# Design review: a minibinder against a bacterial endonuclease

The binder covered a surface of a bacterial endonuclease where a helix lies beside a set of strands. Aliphatic and aromatic side chains lined this site, with charged residues among and around them. All structures and binding effects described here were inferred by computation, and none was measured.

Target sequence: MSYKVYILKSPSFNRYYIGHSADVIKRLFEHNSRKVKSTKAFVPWEIVYTEFFESKSEAFEREMQIKRYKSGEAFKKLISSARRDG

Starting binder sequence: SKKQELLDLLRKLKRAVGKGVSPRAKEAVREAVAEVRRFARQHPDVLRRRGMTAEQMLGYLGMIQRQIVENGNLRAAADIIDLTIEYLEQ

Backbone model:
Amino acid sequence: MSYKVYILKSPSFNRYYIGHSADVIKRLFEHNSRKVKSTKAFVPWEIVYTEFFESKSEAFEREMQIKRYKSGEAFKKLISSARRDG
Amino acid sequence: SKKQELLDLLRKLKRAVGKGVSPRAKEAVREAVAEVRRFARQHPDVLRRRGMTAEQMLGYLGMIQRQIVENGNLRAAADIIDLTIEYLEQ
Repeated sequence: MSYKVYILKSPSFNRYYIGHSADVIKRLFEHNSRKVKSTKAFVPWEIVYTEFFESKSEAFEREMQIKRYKSGEAFKKLISSARRDG
Repeated sequence: SKKQELLDLLRKLKRAVGKGVSPRAKEAVREAVAEVRRFARQHPDVLRRRGMTAEQMLGYLGMIQRQIVENGNLRAAADIIDLTIEYLEQ
């Protein structure tokens, strides 16, 4: 079972949310159904970044690392320059 | 099966996304998105058996297209496709 760090963007409110889950599609449904207190005010949400891990603890550590970027600039650089293998 | 046809169309879309962000590549993405969109409208029962509405699939297709057209984010587009395939295969 793999775990994913994911980043959501609320385009209407220019807000971001960072989390981890084994099932990002299901989790996105929950966010966009207003079932998550911290995100319901800013629906709809779109996936803009994912990163795969073999363990939950690795995904959690990465989530915390990304949250520590705090500034929009470092965070924006992550999602705009994220591993494009094109 | 209709499920396999949908998965094949999503894989075609992923290949189109892998072609980059040139105008020609973007057109290939639009064409592949249109194929999946038509399928989702014609066969919503295939999606409903997996707990997904046609409207949800159309939303994911919009996300994929915006990532390519607006953001040049091939990785996010490919990831959304992979996650969708994984969900439907369960």

The 90-residue binder engaged the target through its fourth and fifth helices. Its Tyr60, Leu83 and Tyr87 gathered around target Ile25, while its Arg66 and Glu86 formed salt bridges with target Glu46 and Lys4, respectively. Each step was compared with the parent sequence, meaning the best design up to that point.

## Leucine in place of Ala76

Leucine in place of Ala76, in the binder's fifth helix, was computed to be favorable. Alanine had touched only target Val48, whereas leucine also reached Ile47 and Tyr49, probably covering more of that strand's nonpolar surface. The substitution entered the parent sequence.

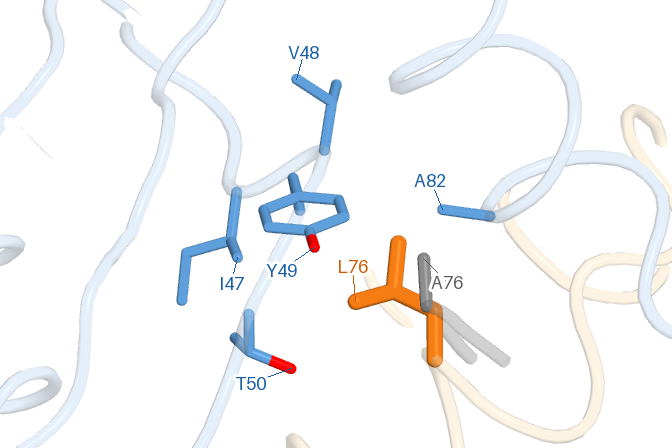
Leucine (orange) in place of Ala76 (gray), with target Ile47, Val48, Tyr49, Thr50 and Ala82 in blue. Here and below, any dashes link polar atoms that lie close in one sampled model; the text follows the consensus of the predictions, so the two can differ.

## Isoleucine in place of Asp79, glutamine in place of Tyr87

With isoleucine in place of Asp79 and glutamine in place of Tyr87, the design underperformed severely in silico. In the parent's fifth helix, Asp79 hydrogen-bonded to target Thr50, and Tyr87 lay against target Asp23, Ile25 and Lys26. The variant could not be placed reliably, and this step did not separate the two effects.

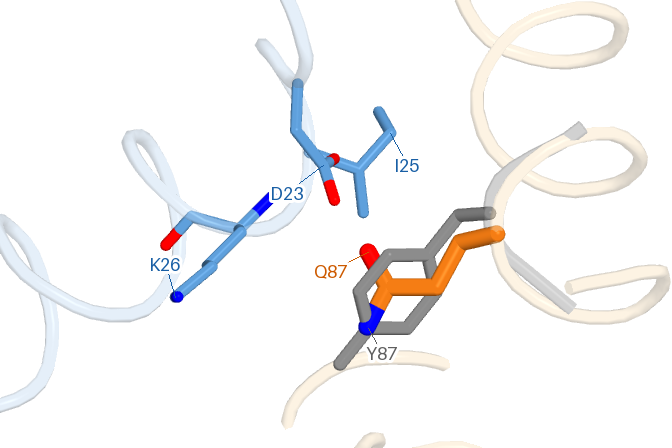
Glutamine in place of Tyr87, overlaid on the earlier pose beside target Asp23, Ile25 and Lys26.

## Tryptophan in place of Asn71, valine in place of Leu83

Tryptophan in place of Asn71, with valine in place of Leu83, was expected to reduce affinity sharply. Fourth-helix position 71, previously without a steady partner, now met target Ala82, Arg83 and Arg84. Valine kept target Ile25 but exchanged Lys4, Val24 and Phe52 for Lys26 and Phe29 as the binder shifted. Either substitution could have driven that movement.

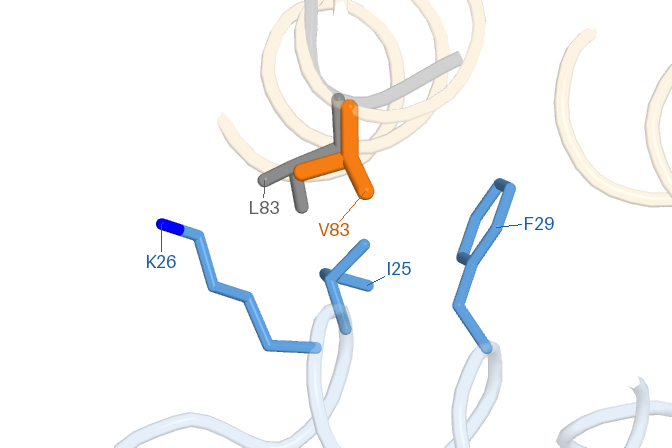
Valine in place of Leu83 near target Ile25, Lys26 and Phe29, with the old binder superimposed on the new pose.

## Isoleucine in place of Met63, valine in place of Leu76

The modelled interface deteriorated with isoleucine in place of Met63 and valine in place of Leu76. Position 63, in the fourth helix, kept target Glu46 but lost Ile47, and position 76 retained only target Val48. Both shorter, beta-branched side chains seemed to lack reach.

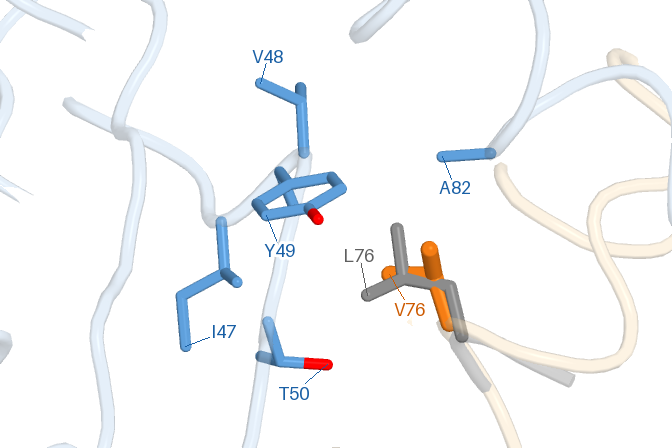
Valine in place of Leu76, with target Ile47, Val48, Tyr49 and Thr50.

## Phenylalanine in place of Lys3, alanine in place of Ile68

The variant with phenylalanine in place of Lys3 and alanine in place of Ile68 outperformed its parent in silico by a wide margin. These positions, in the first and fourth helices, had no persistent target contact before or after, so the contacts did not explain the gain. An effect on the binder's own fold was possible. Both substitutions were carried forward.

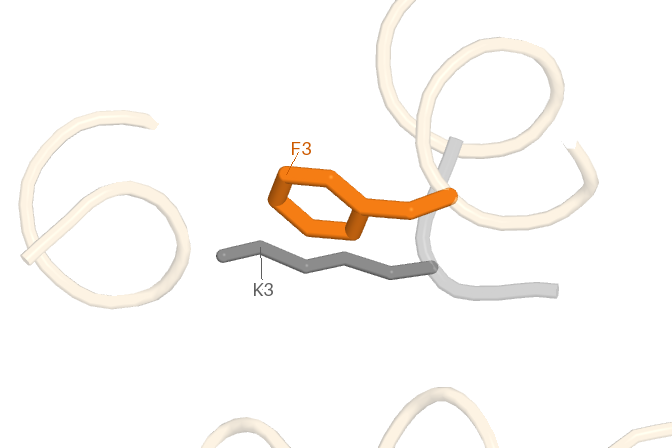
Phenylalanine in place of Lys3, with no target residue near enough to draw.

## Glutamine in place of Glu86

Glutamine in place of Glu86 was predicted to destabilize the complex. The fifth helix's salt bridge to target Lys4 became a hydrogen bond. Since the two side chains are similar in size, the lost charge was the likely cause.

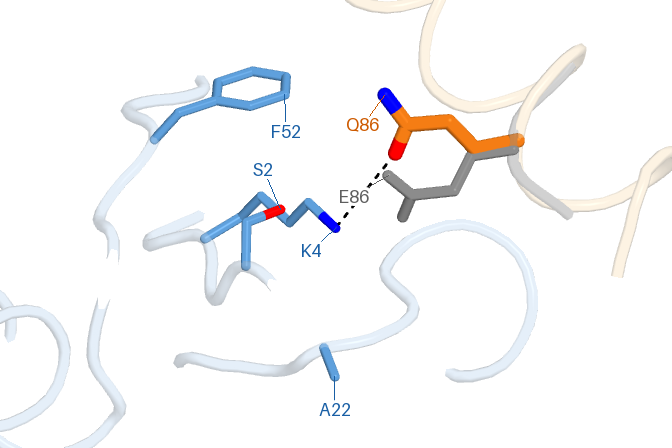
Glutamine in place of Glu86, with target Ser2, Lys4, Ala22 and Phe52.

## Phenylalanine in place of Asp79, asparagine in place of Gln90

Combining phenylalanine in place of Asp79 with asparagine in place of Gln90 was computed to be highly unfavorable. Asp79 had hydrogen-bonded to target Thr50, and the binder's terminal Gln90 to target Asp23. A phenyl ring cannot supply such a bond and asparagine might fall short, but no dependable pose emerged to check either idea.

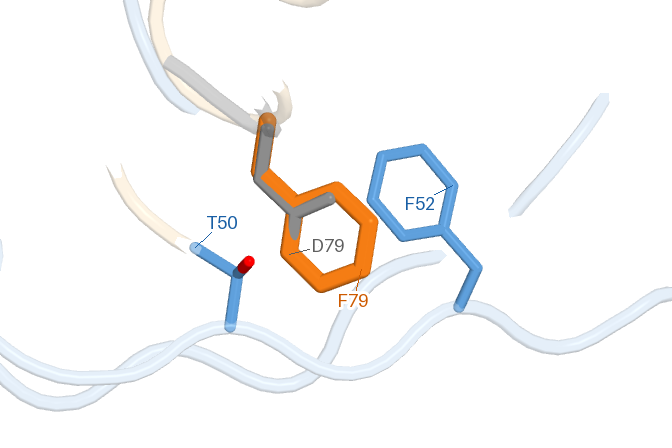
Phenylalanine in place of Asp79, with target Thr50 and Phe52.

## Leucine in place of Asn73

Leucine in place of Asn73, in the loop between the binding helices, underperformed markedly in silico. Asparagine had only grazed target Ala82 and Arg83, while leucine settled against Arg83. Despite new contacts elsewhere, binder Tyr60 lost target Ile25 and Leu28, which may have outweighed them.

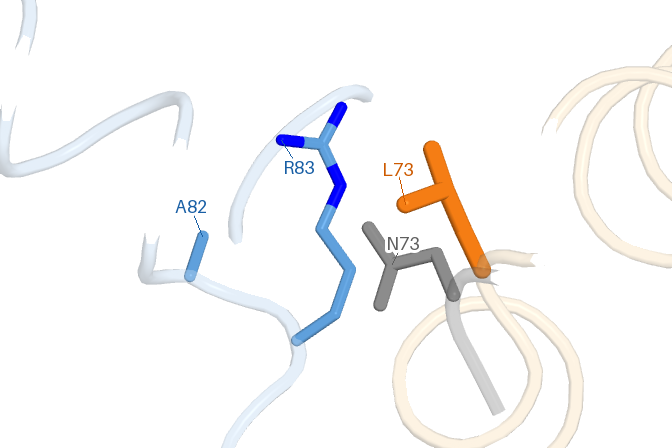
Leucine in place of Asn73, beside target Ala82 and Arg83.

## Asparagine in place of Asp79, aspartate in place of Glu86

Asparagine in place of Asp79 and aspartate in place of Glu86 were together expected to reduce affinity greatly. Asparagine preserved the contacts with target Thr50 and Phe52, but the shorter acid at position 86 lost the salt bridge to target Lys4. Binder Leu76 also lost target Ile47. The broken bridge was a plausible contributor, although neutralizing position 79 may also have mattered.

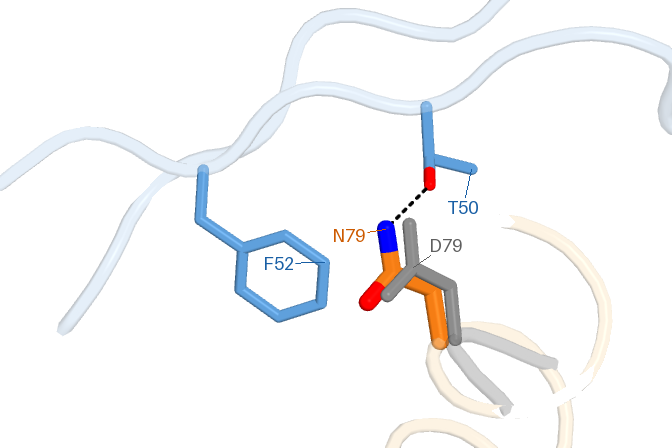
Asparagine in place of Asp79, with target Thr50 and Phe52.

## Glutamate in place of Val21

Glutamate in place of Val21, in a binder loop, was computed to be unfavorable. Neither side chain held a steady target contact, and binder Asn73 gained a backbone hydrogen bond to target Arg83. The contacts left the decline unexplained.

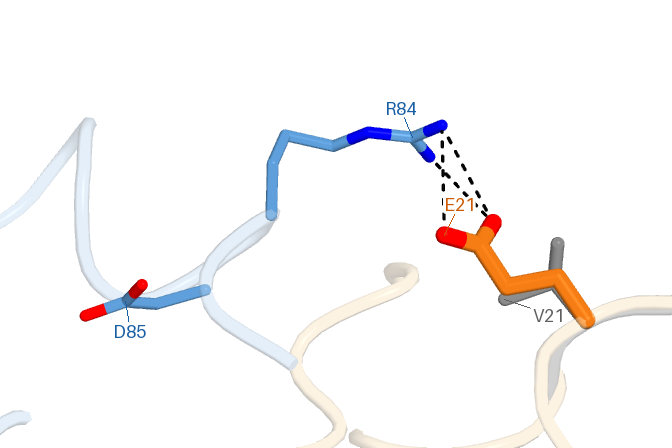
Glutamate in place of Val21, with target Arg84 and Asp85.

## Tyrosine in place of Asn71, glutamate in place of Gly72

Tyrosine in place of Asn71 with glutamate in place of Gly72 left predicted affinity about level. Position 71 lost its faint touch on target Arg83, and position 72 still only brushed it, suggesting that both were peripheral. The parent sequence was retained.

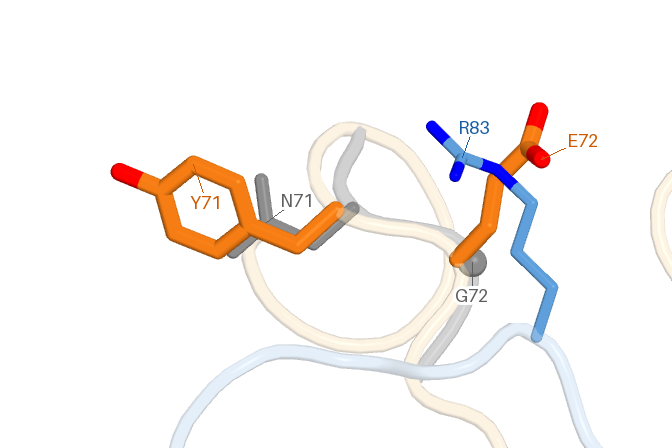
Tyrosine in place of Asn71 and glutamate in place of Gly72, with target Arg83.

## Phenylalanine in place of Leu83

Phenylalanine in place of Leu83 was predicted to destabilize the complex severely. Leucine had nestled among target Lys4, Val24, Ile25 and Phe52. The variant's binding position was uncertain, perhaps because the larger, rigid ring did not fit that space.

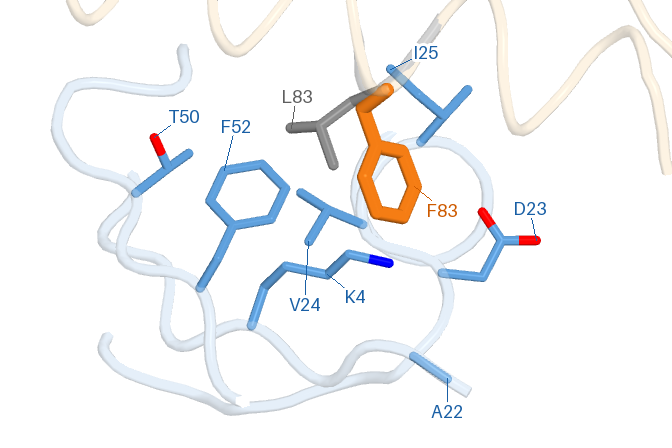
Phenylalanine in place of Leu83, overlaid on the earlier pose near target Lys4, Val24, Ile25 and Phe52.

## Arginine in place of Tyr87

With arginine in place of Tyr87, the modelled interface deteriorated. Arginine kept target Ile25 and formed a salt bridge with Asp23, but lost Lys26. The charge pair apparently did not compensate for the aromatic ring's packing.

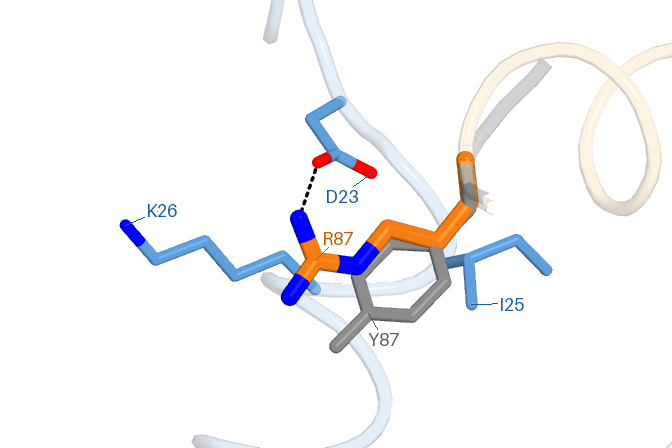
Arginine in place of Tyr87, with target Asp23, Ile25 and Lys26.

## Tyrosine in place of both Asp79 and Thr84

Tyrosine in place of both Asp79 and Thr84 underperformed heavily in silico. Fifth-helix position 84 went from skimming target Ile25 to resting on Ile25 and Phe29. However, Tyr79 met target Thr50 and Phe52 without the former hydrogen bond, and binder Tyr60 lost target Leu28. Added bulk seemed a poor exchange for those interactions.

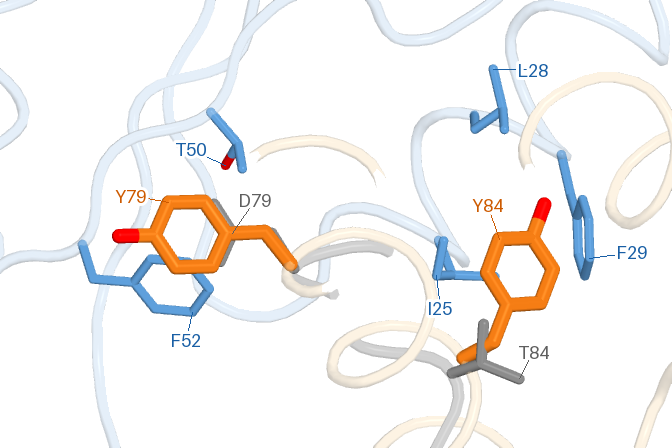
Tyrosine in place of Asp79 and Thr84, with target Ile25, Leu28, Phe29, Thr50 and Phe52.

## Glutamine in place of Tyr87

On its own, glutamine in place of Tyr87 was expected to reduce affinity steeply. Tyrosine's packing across target Asp23, Ile25 and Lys26 dwindled to a glancing contact with Ile25. This loss could account for much of the earlier decline alongside isoleucine at position 79, although the parent sequence had since changed.

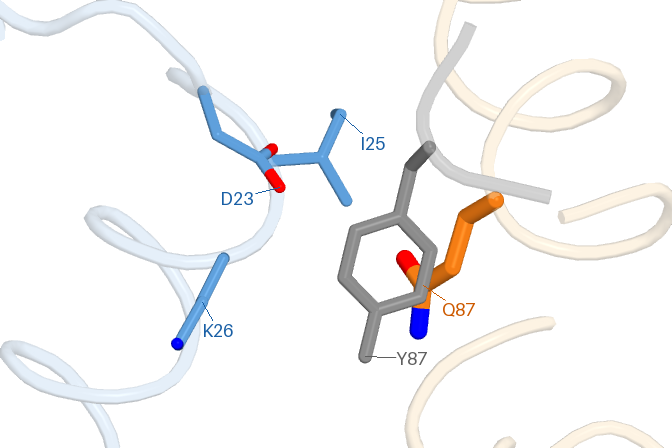
Glutamine in place of Tyr87, with target Asp23, Ile25 and Lys26.

## Leucine in place of Tyr60

The modelled interface improved with leucine in place of Tyr60. This fourth-helix position kept target Ile25 and traded Leu28 for Phe29, which binder Met52 and Tyr87 now also touched. The smaller side chain may have let the binder close around that ring. The substitution was kept.

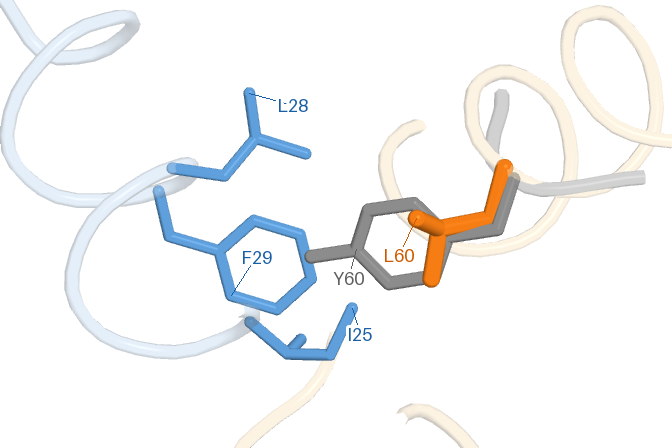
Leucine in place of Tyr60, with target Ile25, Leu28 and Phe29.

## The resulting design

The best design overall carried Phe3, Leu60, Ala68 and Leu76. It far outperformed the starting binder in silico, and its interface was predicted with confidence.

Final binder sequence: SKFQELLDLLRKLKRAVGKGVSPRAKEAVREAVAEVRRFARQHPDVLRRRGMTAEQMLGLLGMIQRQAVENGNLRLAADIIDLTIEYLEQ

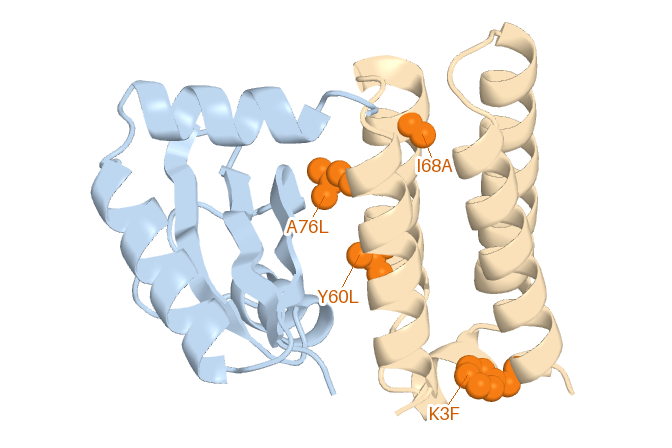
The whole final complex, with the target pale blue, the binder pale orange and side chains that differ from the start as orange spheres.

## What this target wants from a binder

The predictions favored hydrophobic side chains of well-matched size: leucine at binder position 76 along target Ile47 to Thr50, at 60 against target Ile25 and Phe29, and at 83 among target Lys4, Val24, Ile25 and Phe52. At binder position 87, they preferred tyrosine's ring to arginine or glutamine.

They also favored glutamate at binder position 86, with the charge and length to pair with target Lys4. Aspartate at 79, hydrogen-bonded to target Thr50, appeared worth keeping, though it was never changed alone. Binder Phe3 and Ala68 were favored as a pair, for reasons the contacts did not reveal.

The computed results argued against phenylalanine at binder position 83, leucine at 73, glutamate at 21 and glutamine at 86. Shortening the side chains at 63, 76, 83 or 86 also looked unfavorable, although that evidence came from paired substitutions.